# Variants of a minibinder against a Fusobacterium kinase

The target is a non-specific serine/threonine protein kinase from Fusobacterium, or possibly one domain of it. The site is a largely helical surface of aromatic and leucine side chains, interspersed with lysines. Every complex here is a computed model, and every binding outcome is a prediction rather than a measurement.

Target sequence: MNKANISKIIKVLKDDYRSYVCVFKVDGDNKKYVYKESREKNTRKWQKFLNFFRGSESKREYYQMKKINSLGLKTAKPVFYDKNYLIYEYIEGNKPTIDDIDLVVKELQKIHSMGYLHGDSHIDNFLITPDKEIYIIDSKFQKNKYGKFGQIFEMMYLEDSVGIEINYDKKSFYYKGAMLLRKYLTFFQN

Starting binder: MTELEAAEIFLKGMIKLIENSIEARENSGDNSPKNRRLIRGLKDLKKEVKRALREVRRLLREEAAQ

In silico complex, binder last:
């Protein structure tokens, strides 16, 4: 299945100068799919530079989804990619609420225990399904080359995005180091 | 390599990073109040990192002494 099979657009999730994202169906299939198109022109100069060395963003996301699924983690199932677009299965899920945060923390810990990082552990990059499964979305999934510092920094980023204190190890020297690094970096903001 | 040994290496690296930042700003020729506050903040942060490093080193010695 590719772009030519789109027959019914269910809704448009994003439509701006950087990207277009819609949910669609095809005839004879009860599943919903996502069409994600990158409009990478002059507004993403740094991303164009990175794509030169790593391939297109669509290709990267496609194989990332395959990798995540192959590890037994939950993410969208990729269907097709081309130079500037990606098709994957739609996830019937919602943004996690405060009541769901412990499940999100457990899922991030699972990723870390496997030797990986989410790569963008903001709360908006997780979904929760009606059966309380946590799905990974919009990840920059990568092998963890930073040890426990990488794990703790991702927990700090998640906590910041939630806006309330979350439960993870804050007694380790990795936490103290990560806090000190964050303080250093903030001196150079603005 | 143990977690405490990794923490020691990380904190030593942070001290060097902060020291280099202080030196660059002291040698910049910028005498503004903003730059002075930045240098003071970096010096205070260096003290915090040194304190954490002393704690890590203490625990490493305690592990060795068992």
């Amino acid at each position: 299945m590719n772009k030519a099979n789109i027959s019914k657009i269910i809704k448009v999730l994003k439509d701006d100068y950087r990207s277009y994202v819609c949910v669609f169906k095809v005839d004879g299939d009860n599943k919903k799919y996502v069409y994600k198109e990158s409009r990478e022109k002059n507004t993403r100069k740094w991303q164009k530079f990175l794509n030169f060395f790593r391939g297109s963003e669509s290709k990267r996301e496609y194989y990332q989804m395959k990798k995540i699924n192959s590890l037994g983690l939950k993410t969208a199932k990729p269907v097709f990619y081309d130079k500037n677009y990606l098709i994957y299965e739609y996830i019937e899920g919602n943004k996690p609420t405060i009541d769901d945060i412990d499940l999100v923390v457990k899922e991030l810990q699972k990723i870390h225990s496997m030797g990986y990082l989410h790569g963008d552990s903001h709360i908006d990059n997780f979904l929760i399904t009606p059966d309380k499964e946590i799905y990974i979305i919009d990840s920059k999934f990568q092998k963890n080359k930073y040890g426990k510092f990488g794990q703790i920094f991702e927990m700090m980023y998640l906590e910041d995005s939630v806006g309330i204190e979350i439960n993870y190890d804050k007694k380790s020297f990795y936490y103290k180091g990560a806090m000190l690094l964050r303080k250093y970096l903030t001196f150079f903001q603005n | 390599m143990t977690e405490l040994e990794a923490a020691e290496i990380f904190l030593k690296g942070m001290i060097k990073l902060i020291e280099n930042s202080i030196e660059a700003r002291e040698n910049s020729g910028d005498n503004s109040p903003k730059n002075r506050r930045l240098i003071r903040g970096l010096k205070d942060l260096k003290k915090e990192v040194k304190r954490a490093l002393r704690e890590v080193r203490r625990l490493l010695r305690e592990e060795a002494a068992q």

The 66-residue binder lays two helices along the site, from target Phe173 and Tyr174, past Leu180 and Tyr184, to Phe187 and Phe188. All edits are in the binder, and all residues numbered above 66 are the target's. The starting design serves as the first lead.

## 1. Mutant p.Glu3Trp

Binder Glu3, early in helix 1, rests against target Lys148 and Tyr174, forming a salt bridge with the former and a backbone hydrogen bond with the latter. Here's the takeaway for p.Glu3Trp: predicted binding deteriorates.

The mutant has no reliable pose. Losing the charge pair is a plausible cost, and Glu3 stays.

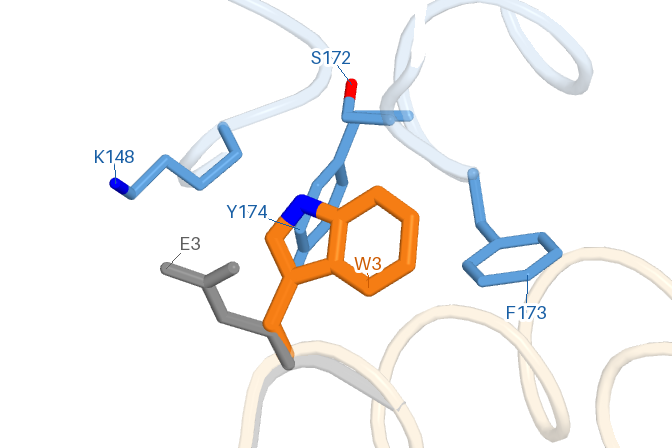
The p.Glu3Trp edit overlaid on the lead's pose, with the old side chain gray, the new one orange, and target Lys148, Ser172, Phe173 and Tyr174 blue. Throughout, dashed lines are the polar contacts of just the one model drawn; only those that persist from model to model count as bonds in the text.

## 2. Mutant p.Glu48Asp

In helix 2, Glu48 touches target Leu180 and forms a salt bridge with Lys183. The p.Glu48Asp variant's modelled grip on the target is looser than before.

Its placement is uncertain. Aspartate keeps the charge but is a methylene shorter, which suggests that reach matters. The edit is dropped.

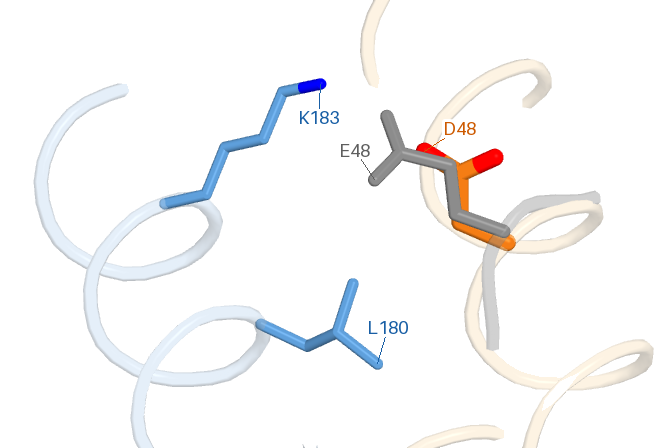
The p.Glu48Asp edit beside target Leu180 and Lys183.

## 3. Mutant p.Arg25Glu with p.Leu38Arg

Arg25 in helix 1 lies against target Phe188, and Leu38 in helix 2 against Phe187. In the presence of both edits, predicted binding appears greatly enhanced.

Glu25 only grazes Phe188, while Arg38 keeps the Phe187 contact and hydrogen-bonds to its backbone. Binder Leu42 also gains contact with Phe188, and Glu3 with Phe173. The new bond may anchor this end, though this mutant cannot separate the edits. Both enter the current lead.

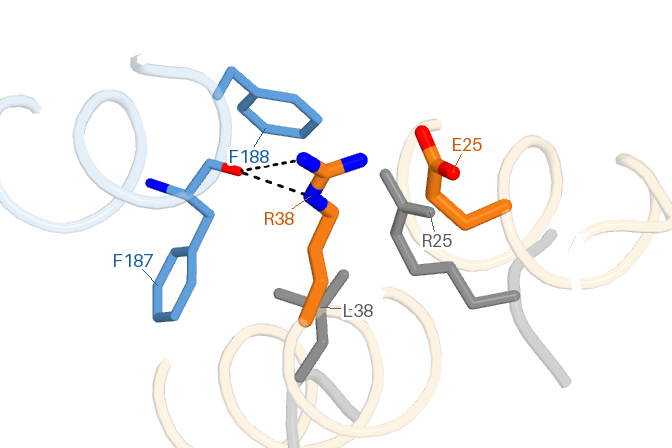
The p.Leu38Arg and p.Arg25Glu edits with target Phe187 and Phe188.

## 4. Mutant p.Ala6Tyr

Ala6 in helix 1 sits against target Tyr174. The takeaway for p.Ala6Tyr is that computed binding deteriorates.

Tyr6 meets the same residue and finds no new partner, so the ring probably adds bulk without useful packing. Ala6 remains.

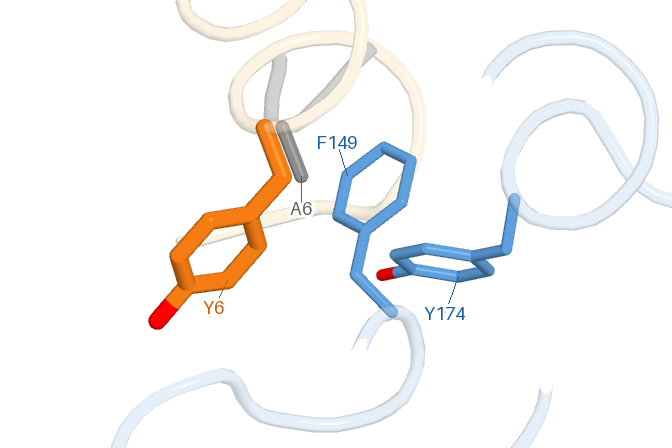
The p.Ala6Tyr edit near target Phe149 and Tyr174.

## 5. Mutant p.Arg38Glu

Arg38 leans on target Phe187 and hydrogen-bonds to its backbone. With the charge reversed, the predicted grip is far looser than the current lead's.

No dependable pose emerges. Glutamate cannot donate a hydrogen bond to a backbone carbonyl as arginine can, which may explain the loss. Arg38 is retained.

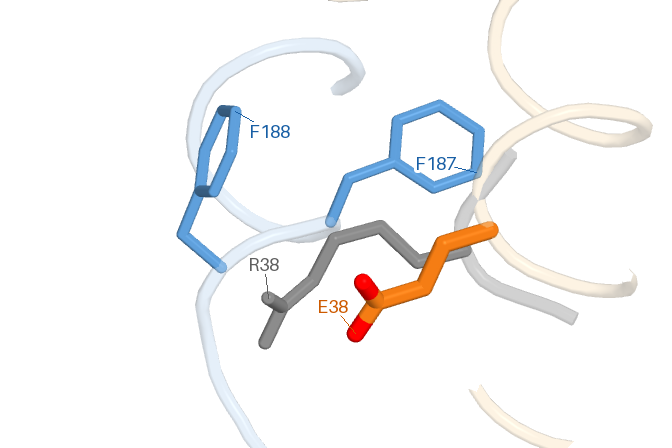
The p.Arg38Glu edit with target Phe187 and Phe188.

## 6. Mutant p.Phe10Arg

Phe10 in helix 1 nestles among target Phe149, Gly177 and Leu181. In the presence of p.Phe10Arg, modelled binding appears sharply diminished.

The binder cannot be placed with confidence. A charged group is probably costly to bury in this nonpolar hollow, and the edit is set aside.

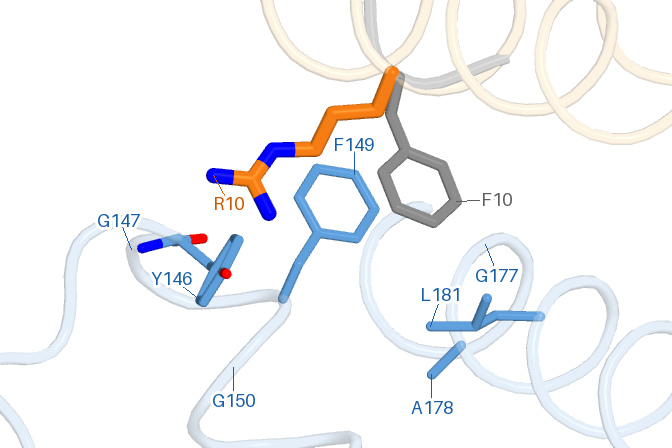
The p.Phe10Arg edit overlaid on the lead's pose, near target residues including Phe149, Gly177 and Leu181.

## 7. Mutant p.Met14Val

Met14, midway along helix 1, spans target Leu180 and Leu181. Here's the takeaway for p.Met14Val: binding is expected to deteriorate.

Val14 reaches only Leu181. Binder Ala7 picks up target Phe149, and Ile9 and Phe10 pick up Tyr146, but Glu3 loses Ser172 and Phe173, including a hydrogen bond to the latter's backbone. The short, branched side chain seems to let the helix shift. Met14 stays.

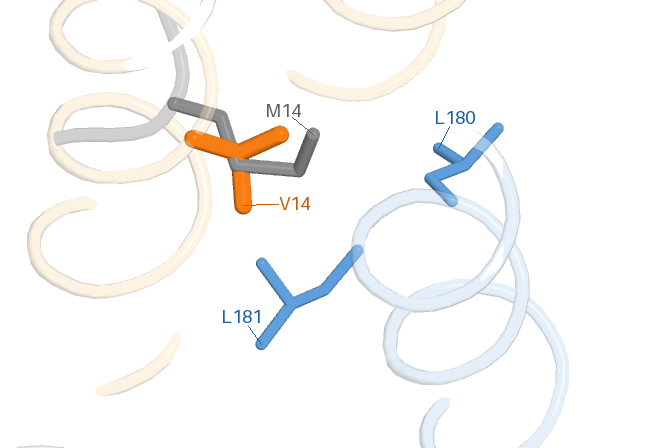
The p.Met14Val edit with target Leu180 and Leu181, the earlier binder overlaid on the mutant's pose.

## 8. Mutant p.Met14Trp

The same methionine, lying across target Leu180 and Leu181, now becomes tryptophan. This variant's computed grip is much looser than the current lead's.

Its pose is unresolved. Taken with valine, the result suggests that the position needs both length and flexibility, so methionine is kept.

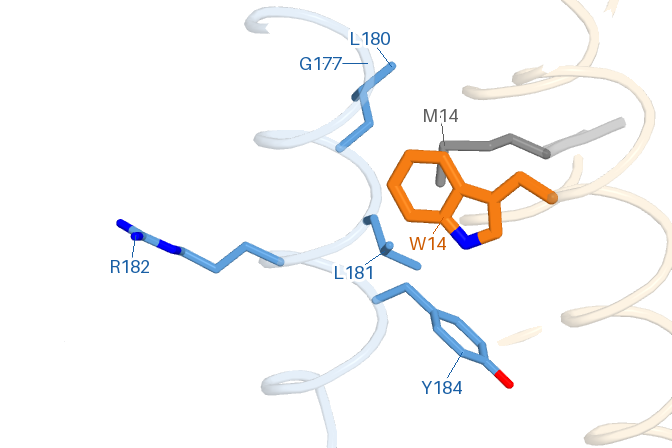
The p.Met14Trp edit among target Gly177, Leu180, Leu181, Arg182 and Tyr184.

## 9. Mutant p.Phe10Tyr

This edit adds a hydroxyl to Phe10, whose ring contacts target Phe149, Gly177 and Leu181. In the presence of p.Phe10Tyr, predicted binding appears enhanced.

Tyr10 keeps Phe149 and Gly177, gives up Leu181, and hydrogen-bonds to the Gly177 backbone. Glycine leaves its backbone accessible, and tyrosine, unlike arginine, can apparently use it while preserving aromatic packing. Tyr10 joins the current lead.

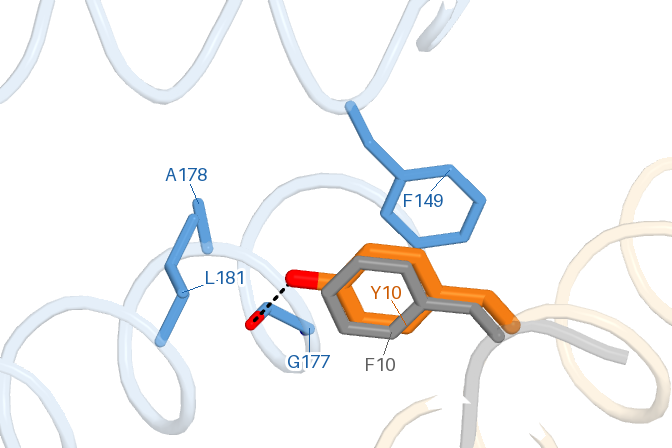
The p.Phe10Tyr edit with target Phe149, Gly177, Ala178 and Leu181.

## 10. Mutant p.Gly41Lys

Gly41 in helix 2 only brushes target Phe187. The takeaway for p.Gly41Lys is that modelled binding deteriorates severely.

Lys41 now presses against Phe187, while the distant binder Ala7 loses Phe173. A long side chain here may disturb how the whole binder sits. The current lead is unchanged.

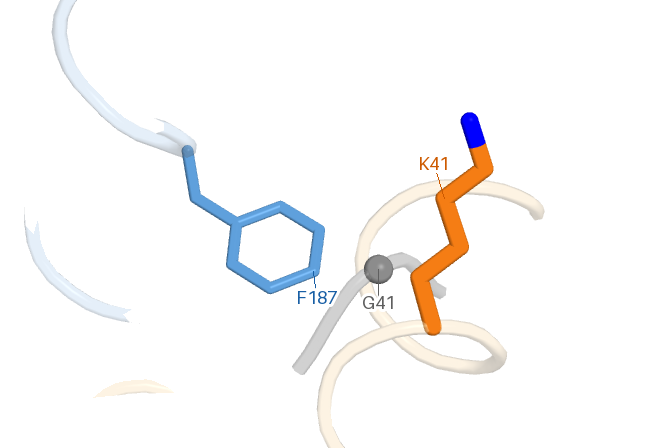
The p.Gly41Lys edit beside target Phe187.

## 11. Mutant p.Tyr10Ile with p.Leu17Val

Tyr10 contacts target Phe149 and bonds to the Gly177 backbone, while Leu17, further along helix 1, meets Tyr184. The double variant's predicted grip is far looser than before.

There is no trustworthy pose. Isoleucine lacks both ring and hydroxyl, valine shortens the reach, and both beta-branched residues are less suited to helices than leucine. Either edit could be responsible, and neither is kept.

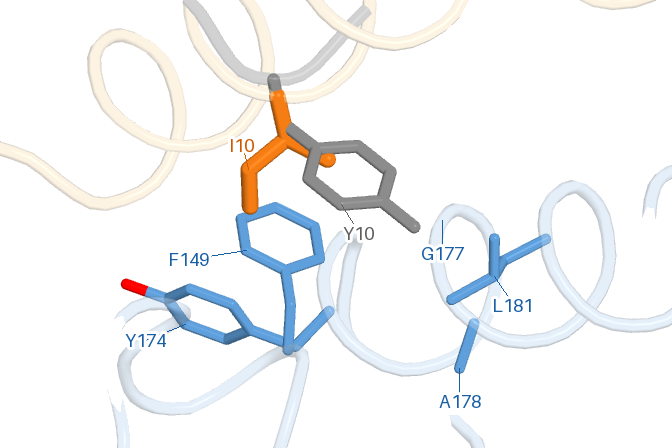
The p.Tyr10Ile edit overlaid on the lead's pose, near target Phe149, Tyr174, Gly177, Ala178 and Leu181.

## 12. Mutant p.Arg38Leu

In the current lead, Arg38 bonds to the backbone of target Phe187 and rests on Phe188. With the starting leucine restored, computed binding appears greatly diminished.

The pose is uncertain, but leucine's side chain cannot make that hydrogen bond. Because Glu25 is still present, this mutant indicates that arginine matters in its own right. Arg38 stays.

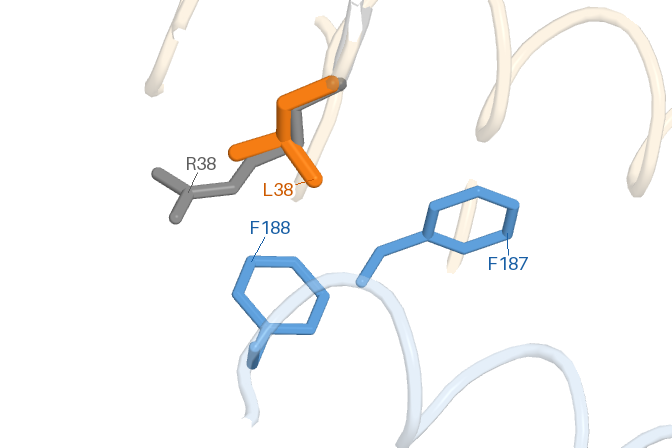
The p.Arg38Leu edit overlaid on the lead's pose, with target Phe187 and Phe188.

## 13. Mutant p.Ala7Trp with p.Lys34Ser

Ala7 in helix 1 touches target Phe173, and Lys34 in helix 2 skims Asn190. Here's the takeaway for the pair: predicted binding deteriorates sharply.

Trp7 reaches Phe149, Phe173, Lys176 and Gly177, while Ser34 has no consistent partner. Binder Glu3 gains a salt bridge to Lys148 but loses its packing and hydrogen bond with Phe173, and Leu45 loses Phe187. Tryptophan may act as a wedge, although the serine could also contribute. Both edits are dropped.

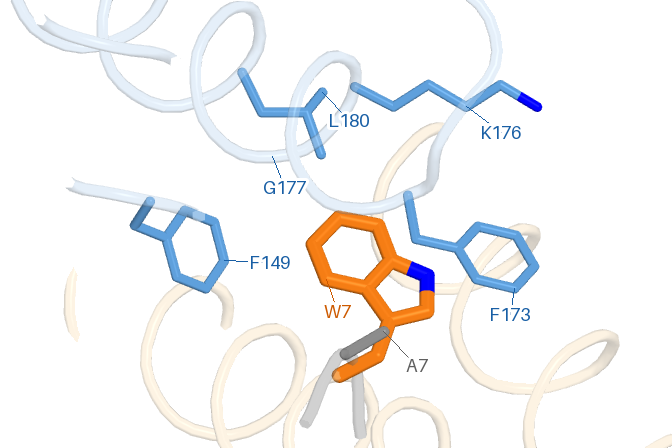
The p.Ala7Trp edit among target Phe149, Phe173, Lys176, Gly177 and Leu180.

## 14. Mutant p.Gly41Trp

Gly41, in marginal contact with target Phe187, now becomes tryptophan. The variant's modelled grip is much looser than the current lead's.

Trp41 contacts Lys183, Tyr184 and Phe187. Binder Arg38 gains packing with Phe187 but loses the backbone hydrogen bond, and packing is lost between Ser21 and Tyr184 and between Glu3 and Phe173. As with lysine, bulk seems to disrupt contacts elsewhere, so glycine remains.

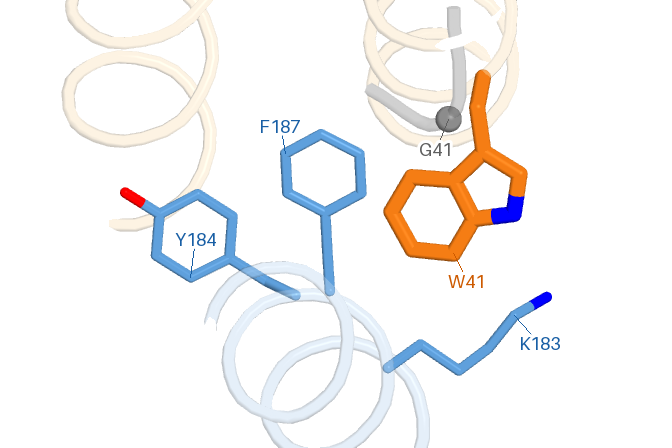
The p.Gly41Trp edit with target Lys183, Tyr184 and Phe187.

## 15. Mutant p.Leu45Val

Leu45 in helix 2 fits among target Lys183, Tyr184 and Phe187. In the presence of p.Leu45Val, predicted binding appears diminished.

Val45 loses Tyr184, although binder Arg38 gains packing against Phe187. Valine is probably too short to fill the space, and Leu45 is retained.

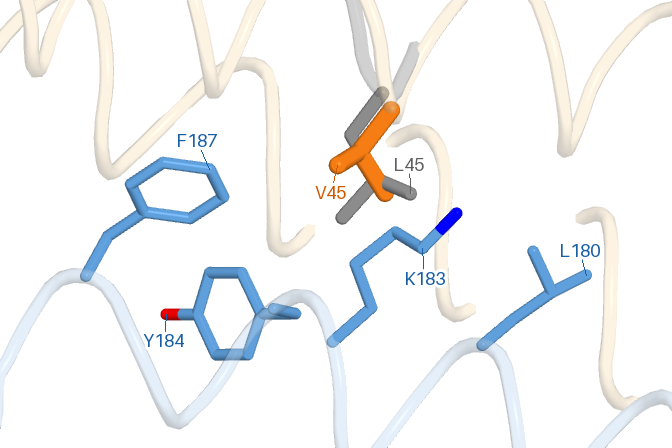
The p.Leu45Val edit near target Leu180, Lys183, Tyr184 and Phe187.

## 16. Mutant p.Leu11Phe

Leu11 in helix 1 makes only glancing contact with target Leu180. The takeaway for p.Leu11Phe is that computed binding improves.

Phe11 settles against Phe173, Lys176, Gly177 and Leu180, and binder Glu55 gains contact with Phe173. The ring likely fills vacant space without displacing its neighbours. Phe11 enters the current lead.

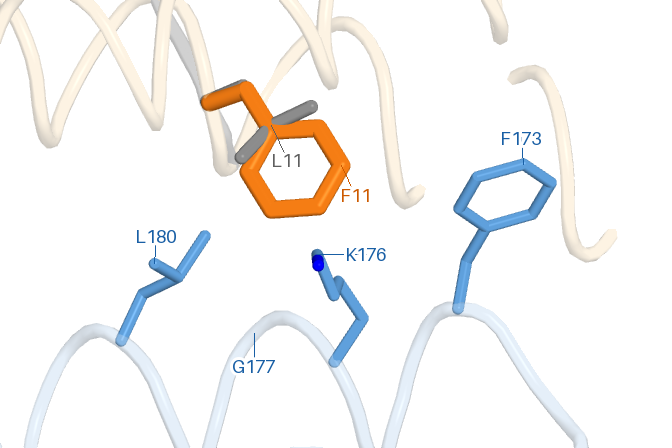
The p.Leu11Phe edit with target Phe173, Lys176, Gly177 and Leu180.

## 17. Mutant p.Thr2Met

Thr2, in the loop before helix 1, scarcely reaches target Tyr174. The p.Thr2Met variant's predicted grip is about the same as before.

Met2 is just as peripheral, which probably explains the indifference. Thr2 stays.

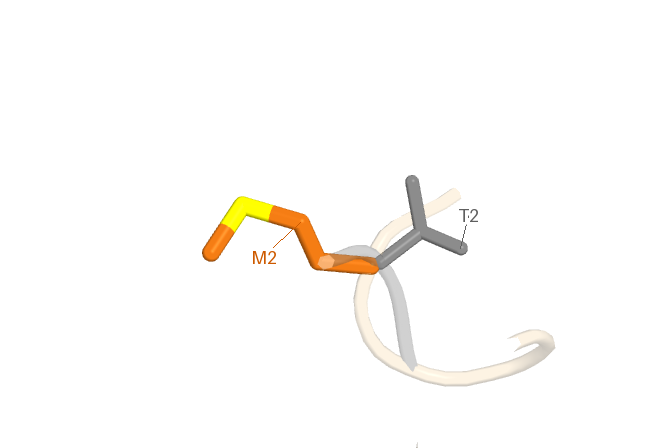
The p.Thr2Met edit, with no target residue near enough to draw.

## The final lead and what the predictions favor

The best design of the series carries p.Phe10Tyr, p.Leu11Phe, p.Arg25Glu and p.Leu38Arg. It is predicted to bind far better than the start, and its interface is modelled with confidence.

Final sequence: MTELEAAEIYFKGMIKLIENSIEAEENSGDNSPKNRRRIRGLKDLKKEVKRALREVRRLLREEAAQ

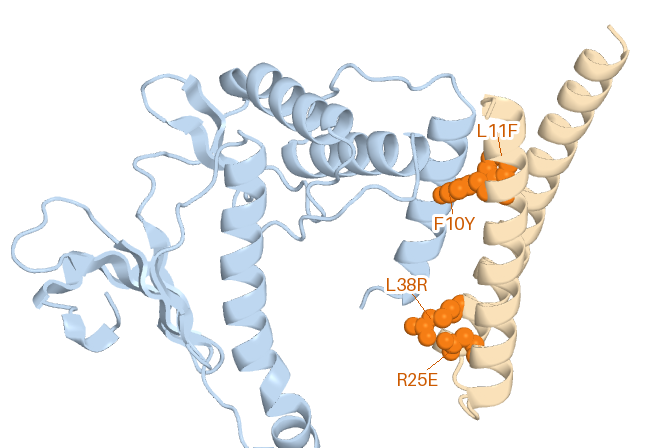
The final complex, with the target pale blue, the binder pale orange, and side chains that differ from the start as orange spheres.

The predictions favor a closely fitted hydrophobic face. Around target Gly177 they prefer aromatic rings: tyrosine at binder position 10, which also bonds to the backbone, and phenylalanine at 11. Flexible Met14 covers target Leu180 and Leu181, while Leu45 reaches Tyr184, which binder Leu17, Ile18, Ser21 and Leu42 also surround.

Long polar side chains are favored at the edges. Binder Arg38 and Glu3 bond to the backbones of target Phe187 and Phe173, respectively, and Glu48 pairs with Lys183. Any separate contribution from Glu25 is untested.

The predictions argue against arginine at position 10, shorter side chains at 14, 45 or 48, tryptophan at 3 or 14 (and possibly 7), bulk at 41, and replacing Arg38. Added size is favored where it fills an opening and leaves the surrounding contacts intact.